# Reading a nanobody interface, change by change

The surface covered by this nanobody is a patch of helices and connecting loops, with leucines and a phenylalanine set among polar and charged side chains. It belongs to a putative DNA-binding domain protein of the excisionase family, from Deinococcus.

Target sequence: MTNHMTPLDTKDLTPMTDRTTLVPQVYTPKEAETLLRLSKNTVNALLNSGQLRAVRYGRKWLIPHAAIAEFLQAETQ

Starting nanobody: QVQLVETGGGLVQAGGSLRLSCAASGSISSLNAVGWFRQAPGKEREFVATIIVLFGVPYYADSVKGRFTISRDNGKNMVYLQMHSLKPEDTAIYYCAAIEINRHSTNRRYKYWGQGTQVTVSS

The predicted pose of the binder on its target:
Amino acid sequence: MTNHMTPLDTKDLTPMTDRTTLVPQVYTPKEAETLLRLSKNTVNALLNSGQLRAVRYGRKWLIPHAAIAEFLQAETQ
Amino acid sequence: QVQLVETGGGLVQAGGSLRLSCAASGSISSLNAVGWFRQAPGKEREFVATIIVLFGVPYYADSVKGRFTISRDNGKNMVYLQMHSLKPEDTAIYYCAAIEINRHSTNRRYKYWGQGTQVTVSS
């Protein structure tokens, strides 16, 4: 199955037609560090513990968009 | 310290639309995400939507996907929840809430909360 993400067209990135609501379907751990403002070690801890749901593909983690949503809405003490 | 103030609540007919606003003041640069929770009488508070402040990336509860849109105003400290196709079950107090940046915490805790705004959807 080919992965068909919506392509970013520079014409579509004008200020009046800002595509800020365009969201990736999956994230890498490094993208999750940036998105969640977390250190590399913290993201790795979340992935290894399962608090941040992800799929292992080879030696890499792939973090679904929905997993970020689950993480951001999960209750914690 | 961050203060959050919600506005825009009210009474609306089923199928109608309403826009909630959350004004944030104080140390806004310390926030990772600003979002909305709601609590109906006799129920636990539930997540509605949140937006990652820096990138404008939105996340939604399944119950509101396709009907609600969260956004932030570029250059202003405002977050909006645009609600369409409202149903009586959307009736609740809606709270604006924010996550503080903490690079080393595995806890995703909404630290700042507004006082809430009532949304009532009549049949």

Every structure and outcome here is a model's prediction, plausible but never measured. Numbering runs sequentially along each chain, without an antibody scheme. Each variant builds on the running best and is compared with it. Changed residues always belong to the nanobody, and the residues they contact to the target.

## 1. Ser105→Glu

Problem: Ser105, in CDR3, only grazes the target's Leu38 and Thr42. What does a longer, acidic side chain do?

Solution: Predicted binding is essentially unchanged, and the starting design stays. Glutamate makes the same faint contacts, apparently finding no partner for its charge.

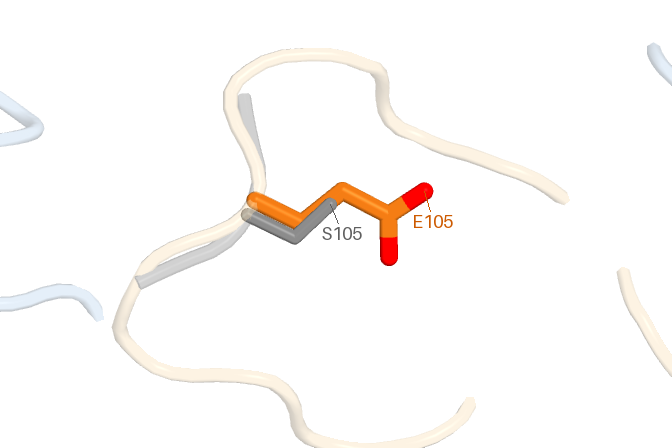
Ser105→Glu, with old side chains gray, new ones orange and target residues blue, though none is close enough to appear here. Each close-up shows one of several predicted models, with close polar atoms joined by dashes; the text counts only contacts that most of the models share.

## 2. Asn102→Gly and Arg103→Lys

Problem: In CDR3, Asn102 brushes Arg37 and Leu38, while the backbone of Arg103 hydrogen-bonds to Thr42 and the Ser39 backbone. How do glycine and lysine compare?

Solution: The variant underperforms in silico. The pose shifts, and Lys103 keeps the Thr42 bond but loses Ser39. Glycine may loosen the loop, though neither change is tested alone.

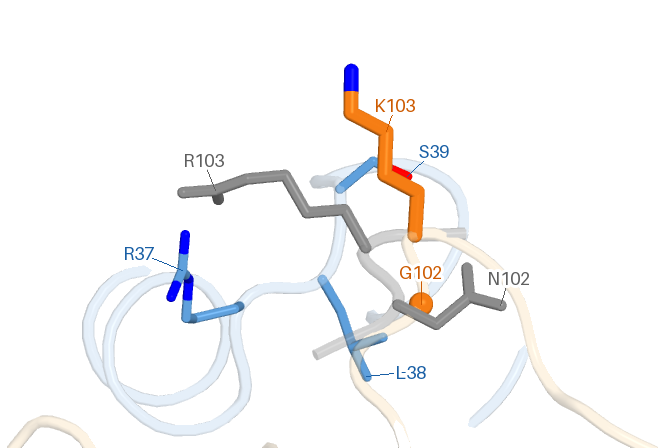
Asn102→Gly and Arg103→Lys beside target Arg37, Leu38 and Ser39.

## 3. His104→Asp and Arg108→Val

Problem: His104 lies loosely near Ser39 and Thr42, and Arg108 rests on Phe71. What happens with smaller side chains at these CDR3 positions?

Solution: Predicted affinity rises, and this becomes the running best. Asp104 hydrogen-bonds to Ser39, and Val108 contacts both Leu38 and Phe71. An acceptor beside a serine and a nonpolar group on a hydrophobic patch could each contribute.

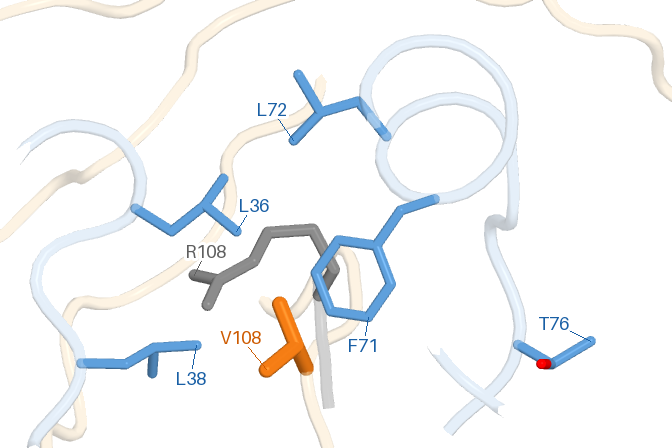
Arg108→Val among target Leu36, Leu38, Phe71 and Leu72.

## 4. Arg109→Lys and Tyr110→Asn

Problem: In CDR3, Arg109 touches Thr76, while Tyr110 hydrogen-bonds to the Leu72 backbone and lies against Ala74 and Glu75. Can lysine and asparagine stand in?

Solution: Predicted binding is sharply reduced, and the model finds no reliable pose. Asparagine may be too short to reach Leu72, but lysine could share the blame.

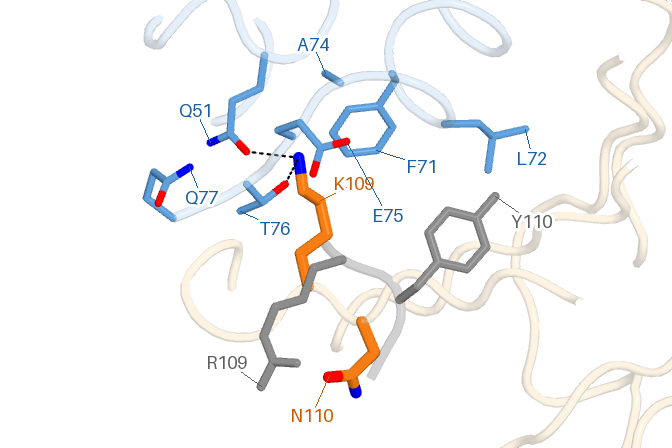
Arg109→Lys and Tyr110→Asn near target Leu72, Ala74, Glu75 and Thr76.

## 5. Ile52→Phe

Problem: Ile52, in CDR2, sits against Leu35 and Leu72. How does an aromatic ring fare there?

Solution: The modelled interface deteriorates badly. Phe52 additionally reaches Leu36 and Ile68, but the pose shifts and the salt bridge from framework Arg45 to target Glu75 disappears. The ring probably needs more room than the original pose allows.

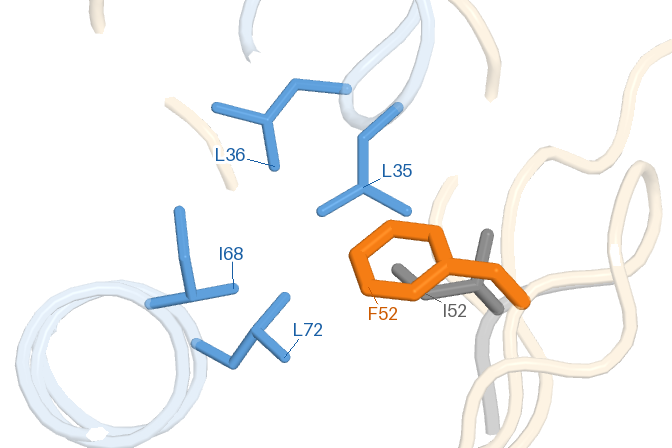
Ile52→Phe amid target Leu35, Leu36, Ile68 and Leu72.

## 6. Asn32→Gly and Tyr110→Asp

Problem: Asn32, in CDR1, touches Leu36 and hydrogen-bonds to its backbone, while Tyr110 bonds to the Leu72 backbone. What follows from shrinking both?

Solution: This variant is expected to be a far weaker binder, and its placement is uncertain. Glycine offers Leu36 no side chain, and aspartate puts negative charge near target Glu75; either could be costly.

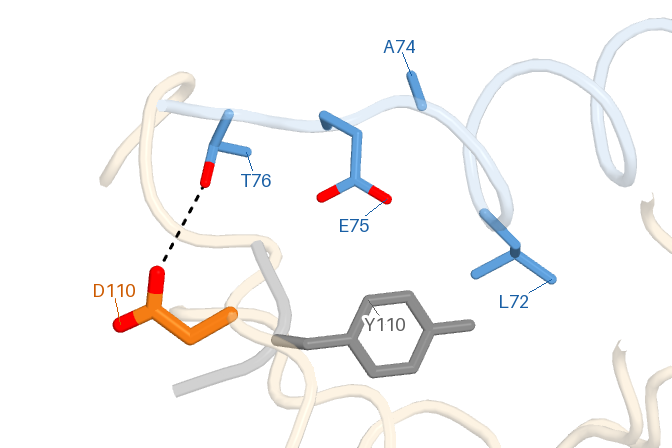
Tyr110→Asp near target Leu72, Ala74 and Glu75.

## 7. Arg103→Trp and Asn107→Ser

Problem: Arg103 holds Ser39 and Thr42 through its backbone, whereas Asn107, also in CDR3, has no lasting contact. What do tryptophan and serine bring?

Solution: Predicted affinity falls steeply, with no dependable pose. The bulky indole may disturb the backbone pairing, although serine could also alter the loop.

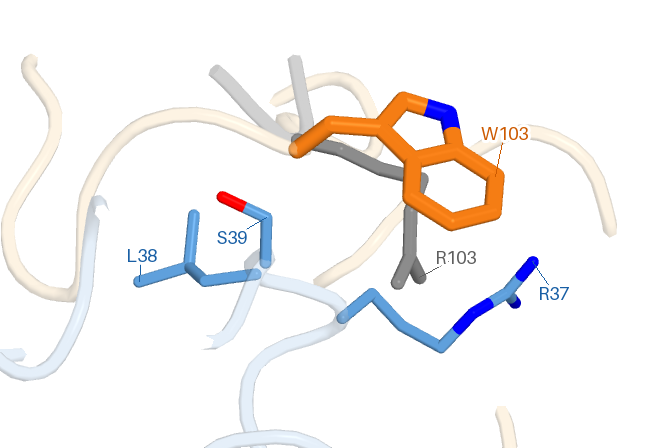
Arg103→Trp, laid onto the earlier design's pose, by target Arg37, Leu38 and Ser39.

## 8. Asn32→Leu

Problem: Asn32 both touches and hydrogen-bonds to Leu36. What if a nonpolar residue of similar size takes its place?

Solution: The variant outperforms the running best in silico and replaces it. Leu32 gives up the hydrogen bond but still lies against Leu36. Hydrophobic packing seems worth more here than a polar bond that competes with water.

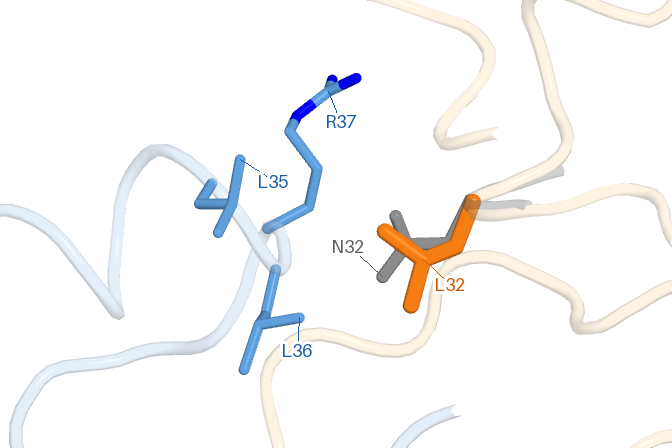
Asn32→Leu beside target Leu35, Leu36 and Arg37.

## 9. Leu32→Phe and Arg103→Trp

Problem: Leu32 contacts Leu36, and the Arg103 backbone binds Ser39 and Thr42. How do aromatics at both positions perform?

Solution: Predicted binding is greatly reduced, and no trustworthy pose emerges. Trp103 recurs from variant 7, which casts suspicion on it and leaves the effect of Phe32 unknown.

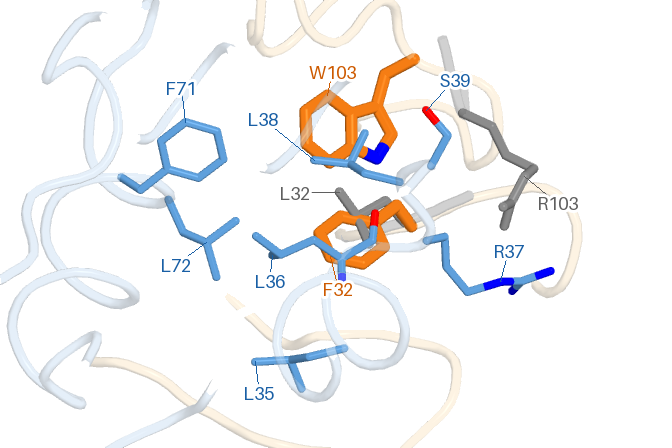
Leu32→Phe and Arg103→Trp, laid onto the earlier design's pose, near target Leu36, Arg37, Leu38 and Ser39.

## 10. Phe55→Asp and Val57→Leu

Problem: In CDR2, Phe55 covers Thr34 and Leu35, while Val57 makes no steady contact. What comes of an acid and a longer aliphatic side chain?

Solution: The modelled interface improves, and both changes are carried forward. Asp55 forms a salt bridge with Arg37, while Leu57 just skims Val23 and Leu35. Charge pairing is the likelier explanation, though it is not isolated.

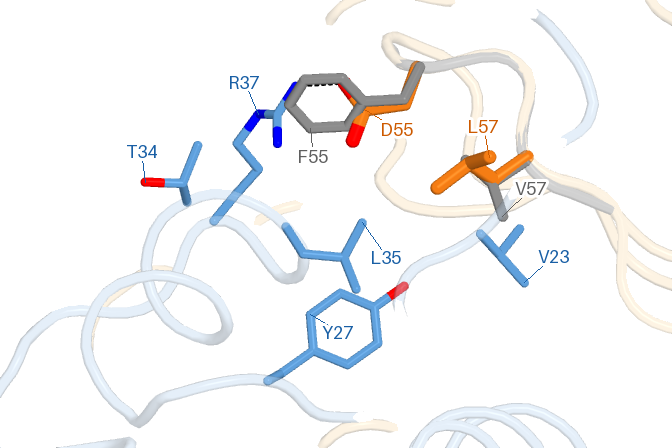
Phe55→Asp and Val57→Leu with target Val23, Thr34, Leu35 and Arg37.

## 11. Tyr110→Ile

Problem: Tyr110 hydrogen-bonds to the Leu72 backbone. Does isoleucine suit this spot?

Solution: Predicted affinity drops drastically, and the model cannot place the nanobody with confidence. This lone change shows that Tyr110 matters, presumably through its long ring and terminal hydroxyl.

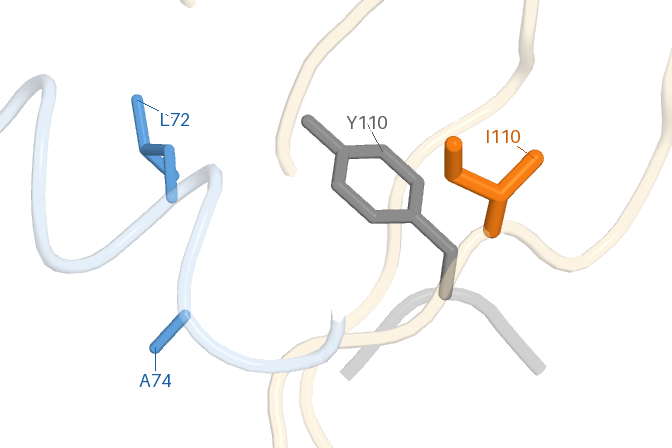
Tyr110→Ile near target Leu72 and Ala74.

## 12. Tyr59→Trp and Ile101→Tyr

Problem: Tyr59, in CDR2, spans His65, Ile68, Ala69 and Leu72, while Ile101, in CDR3, leans on Arg37. What is the effect of enlarging both?

Solution: The variant underperforms severely in silico. Yet Trp59 keeps those partners and adds Leu35, and Tyr101 still meets Arg37. The contacts do not explain the loss.

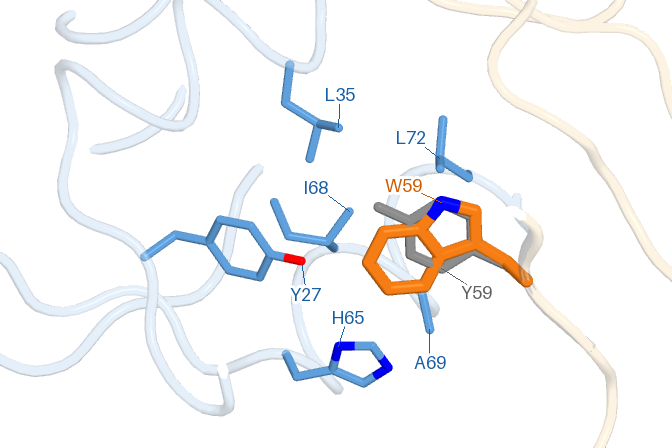
Tyr59→Trp, with the old binder laid onto the new pose, against target Leu35, His65, Ile68, Ala69 and Leu72.

## 13. Leu32→Ile and Tyr110→Phe

Problem: Leu32 rests on Leu36, and Tyr110 bonds to the Leu72 backbone. How do their close chemical relatives behave?

Solution: A much weaker binder is expected, with no convincing pose. Phenylalanine lacks the hydroxyl that presumably bonds to Leu72, but this pair cannot separate that loss from isoleucine's effect.

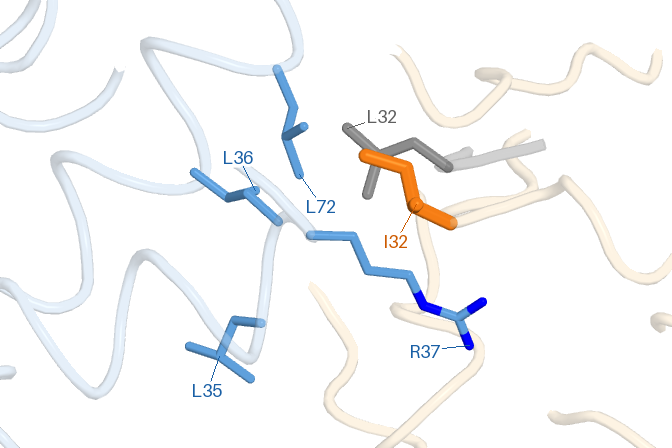
Leu32→Ile near target Leu35, Leu36 and Arg37.

## 14. Leu32→Ile

Problem: Leu32 lies against Leu36. What does its isomer do alone?

Solution: Predicted binding is again strongly reduced, although a pose survives. Ile32 touches Leu36 and Arg37, while the nanobody's Leu54 and Asp55 both lose hold of Arg37. Branching nearer the backbone may displace that arginine. The lost pose in variant 13 therefore probably involves Phe110.

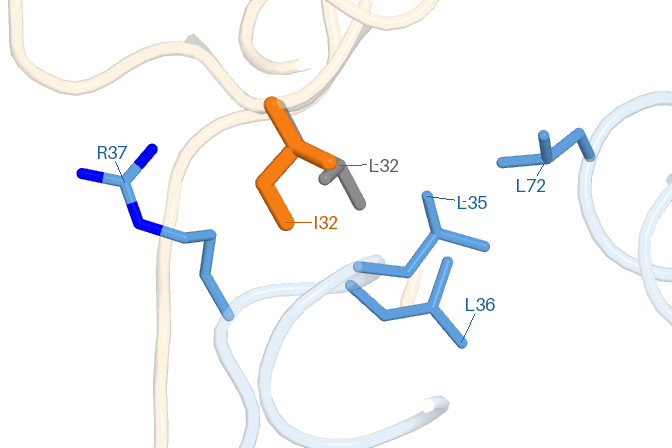
Leu32→Ile on its own, beside target Leu36 and Arg37.

## 15. Arg103→Pro and Thr106→Pro

Problem: The Arg103 backbone binds Ser39 and Thr42, while Thr106, also in CDR3, touches Leu46 and makes a backbone hydrogen bond to Gln51. What do prolines do to this loop?

Solution: Predicted binding is about unchanged, so the running best stays. Pro103 keeps the backbone bonds and adds contact with Leu38; Pro106 meets Thr42 and Leu46 but loses Gln51. Position 103 appears to depend more on backbone shape than on charge.

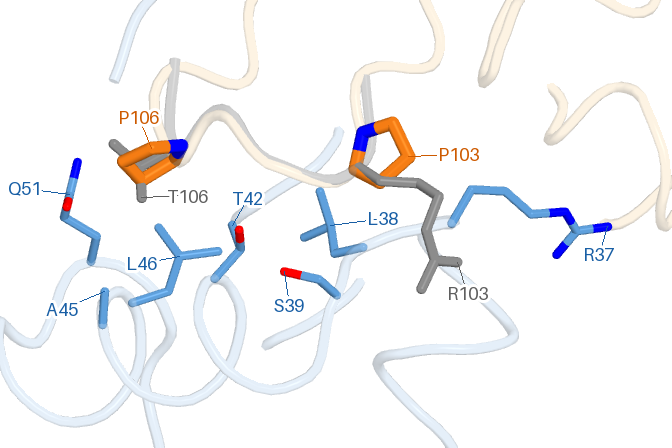
Arg103→Pro and Thr106→Pro along target Leu38, Ser39, Thr42, Leu46 and Gln51.

## 16. Leu54→Glu and Ile101→Val

Problem: Leu54, in CDR2, and Ile101 both press against Arg37. How does the site respond to another acid and a shorter side chain?

Solution: Predicted affinity falls. Glu54 forms a salt bridge with Arg37, but Asp55 loses its own, and Val101 stays in contact. The acids may simply compete, while valine offers less surface.

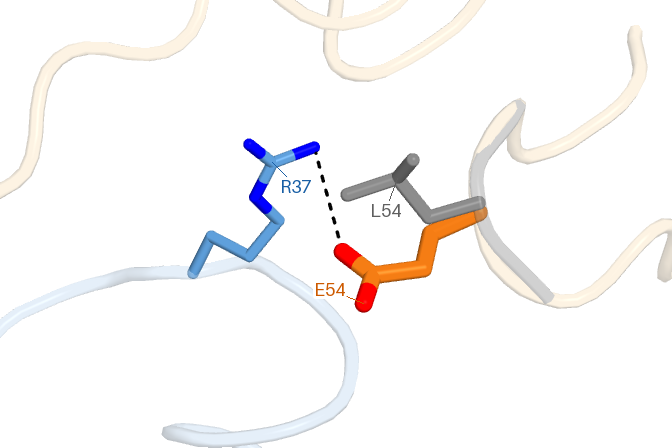
Leu54→Glu next to target Arg37.

## 17. Thr106→Tyr

Problem: Thr106 contacts Leu46 and bonds through its backbone to Gln51. What does a large ring do here?

Solution: The modelled interface deteriorates. Tyr106 keeps the Gln51 bond but trades Leu46 for Thr42 and Ala45, and the nanobody's Val108 loses Leu38. The ring probably fits less snugly than a compact residue.

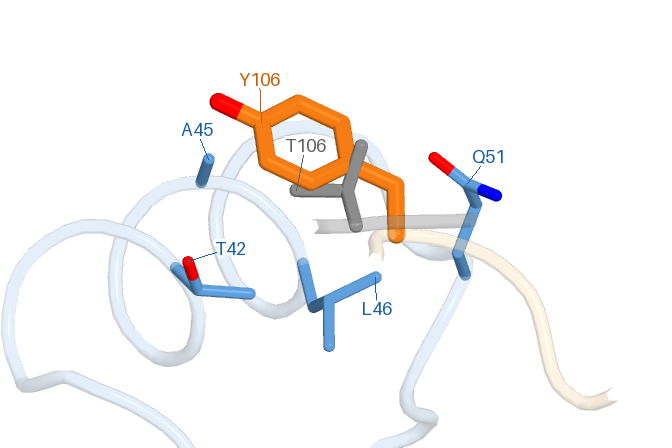
Thr106→Tyr among target Thr42, Ala45, Leu46 and Gln51.

## What this target wants from a binder

The best design is variant 10, carrying Asn32→Leu, Phe55→Asp, Val57→Leu, His104→Asp and Arg108→Val. It is expected to be a far stronger binder than the start, and its interface is modelled with confidence.

Final nanobody: QVQLVETGGGLVQAGGSLRLSCAASGSISSLLAVGWFRQAPGKEREFVATIIVLDGLPYYADSVKGRFTISRDNGKNMVYLQMHSLKPEDTAIYYCAAIEINRDSTNVRYKYWGQGTQVTVSS

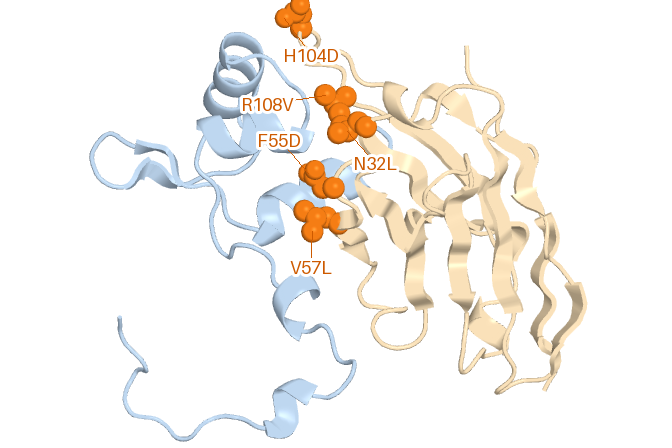
The final complex, with the target pale blue, the nanobody pale orange and side chains that differ from the start as orange spheres.

The predictions favor closely fitted nonpolar contacts: nanobody Leu32 on target Leu36, Ile52 on Leu35 and Leu72, Val108 on Leu38 and Phe71, and Tyr59 along the helix from His65 to Leu72. Around target Arg37, they favor a single acid, Asp55, with nonpolar Leu54 and Ile101 alongside.

The favored polar anchors are nanobody Tyr110 bonding to the target's Leu72 backbone, Asp104 to Ser39, the backbone at 103 to Ser39 and Thr42, and framework Arg45 to Glu75.

The predictions argue against replacing Tyr110, putting isoleucine at 32, or introducing aromatics at 52 or 106. Larger rings at 59, 101 and 103 and an extra acid at 54 are also suspect, though tried only alongside other changes. On this surface, fit appears to matter more than added contact.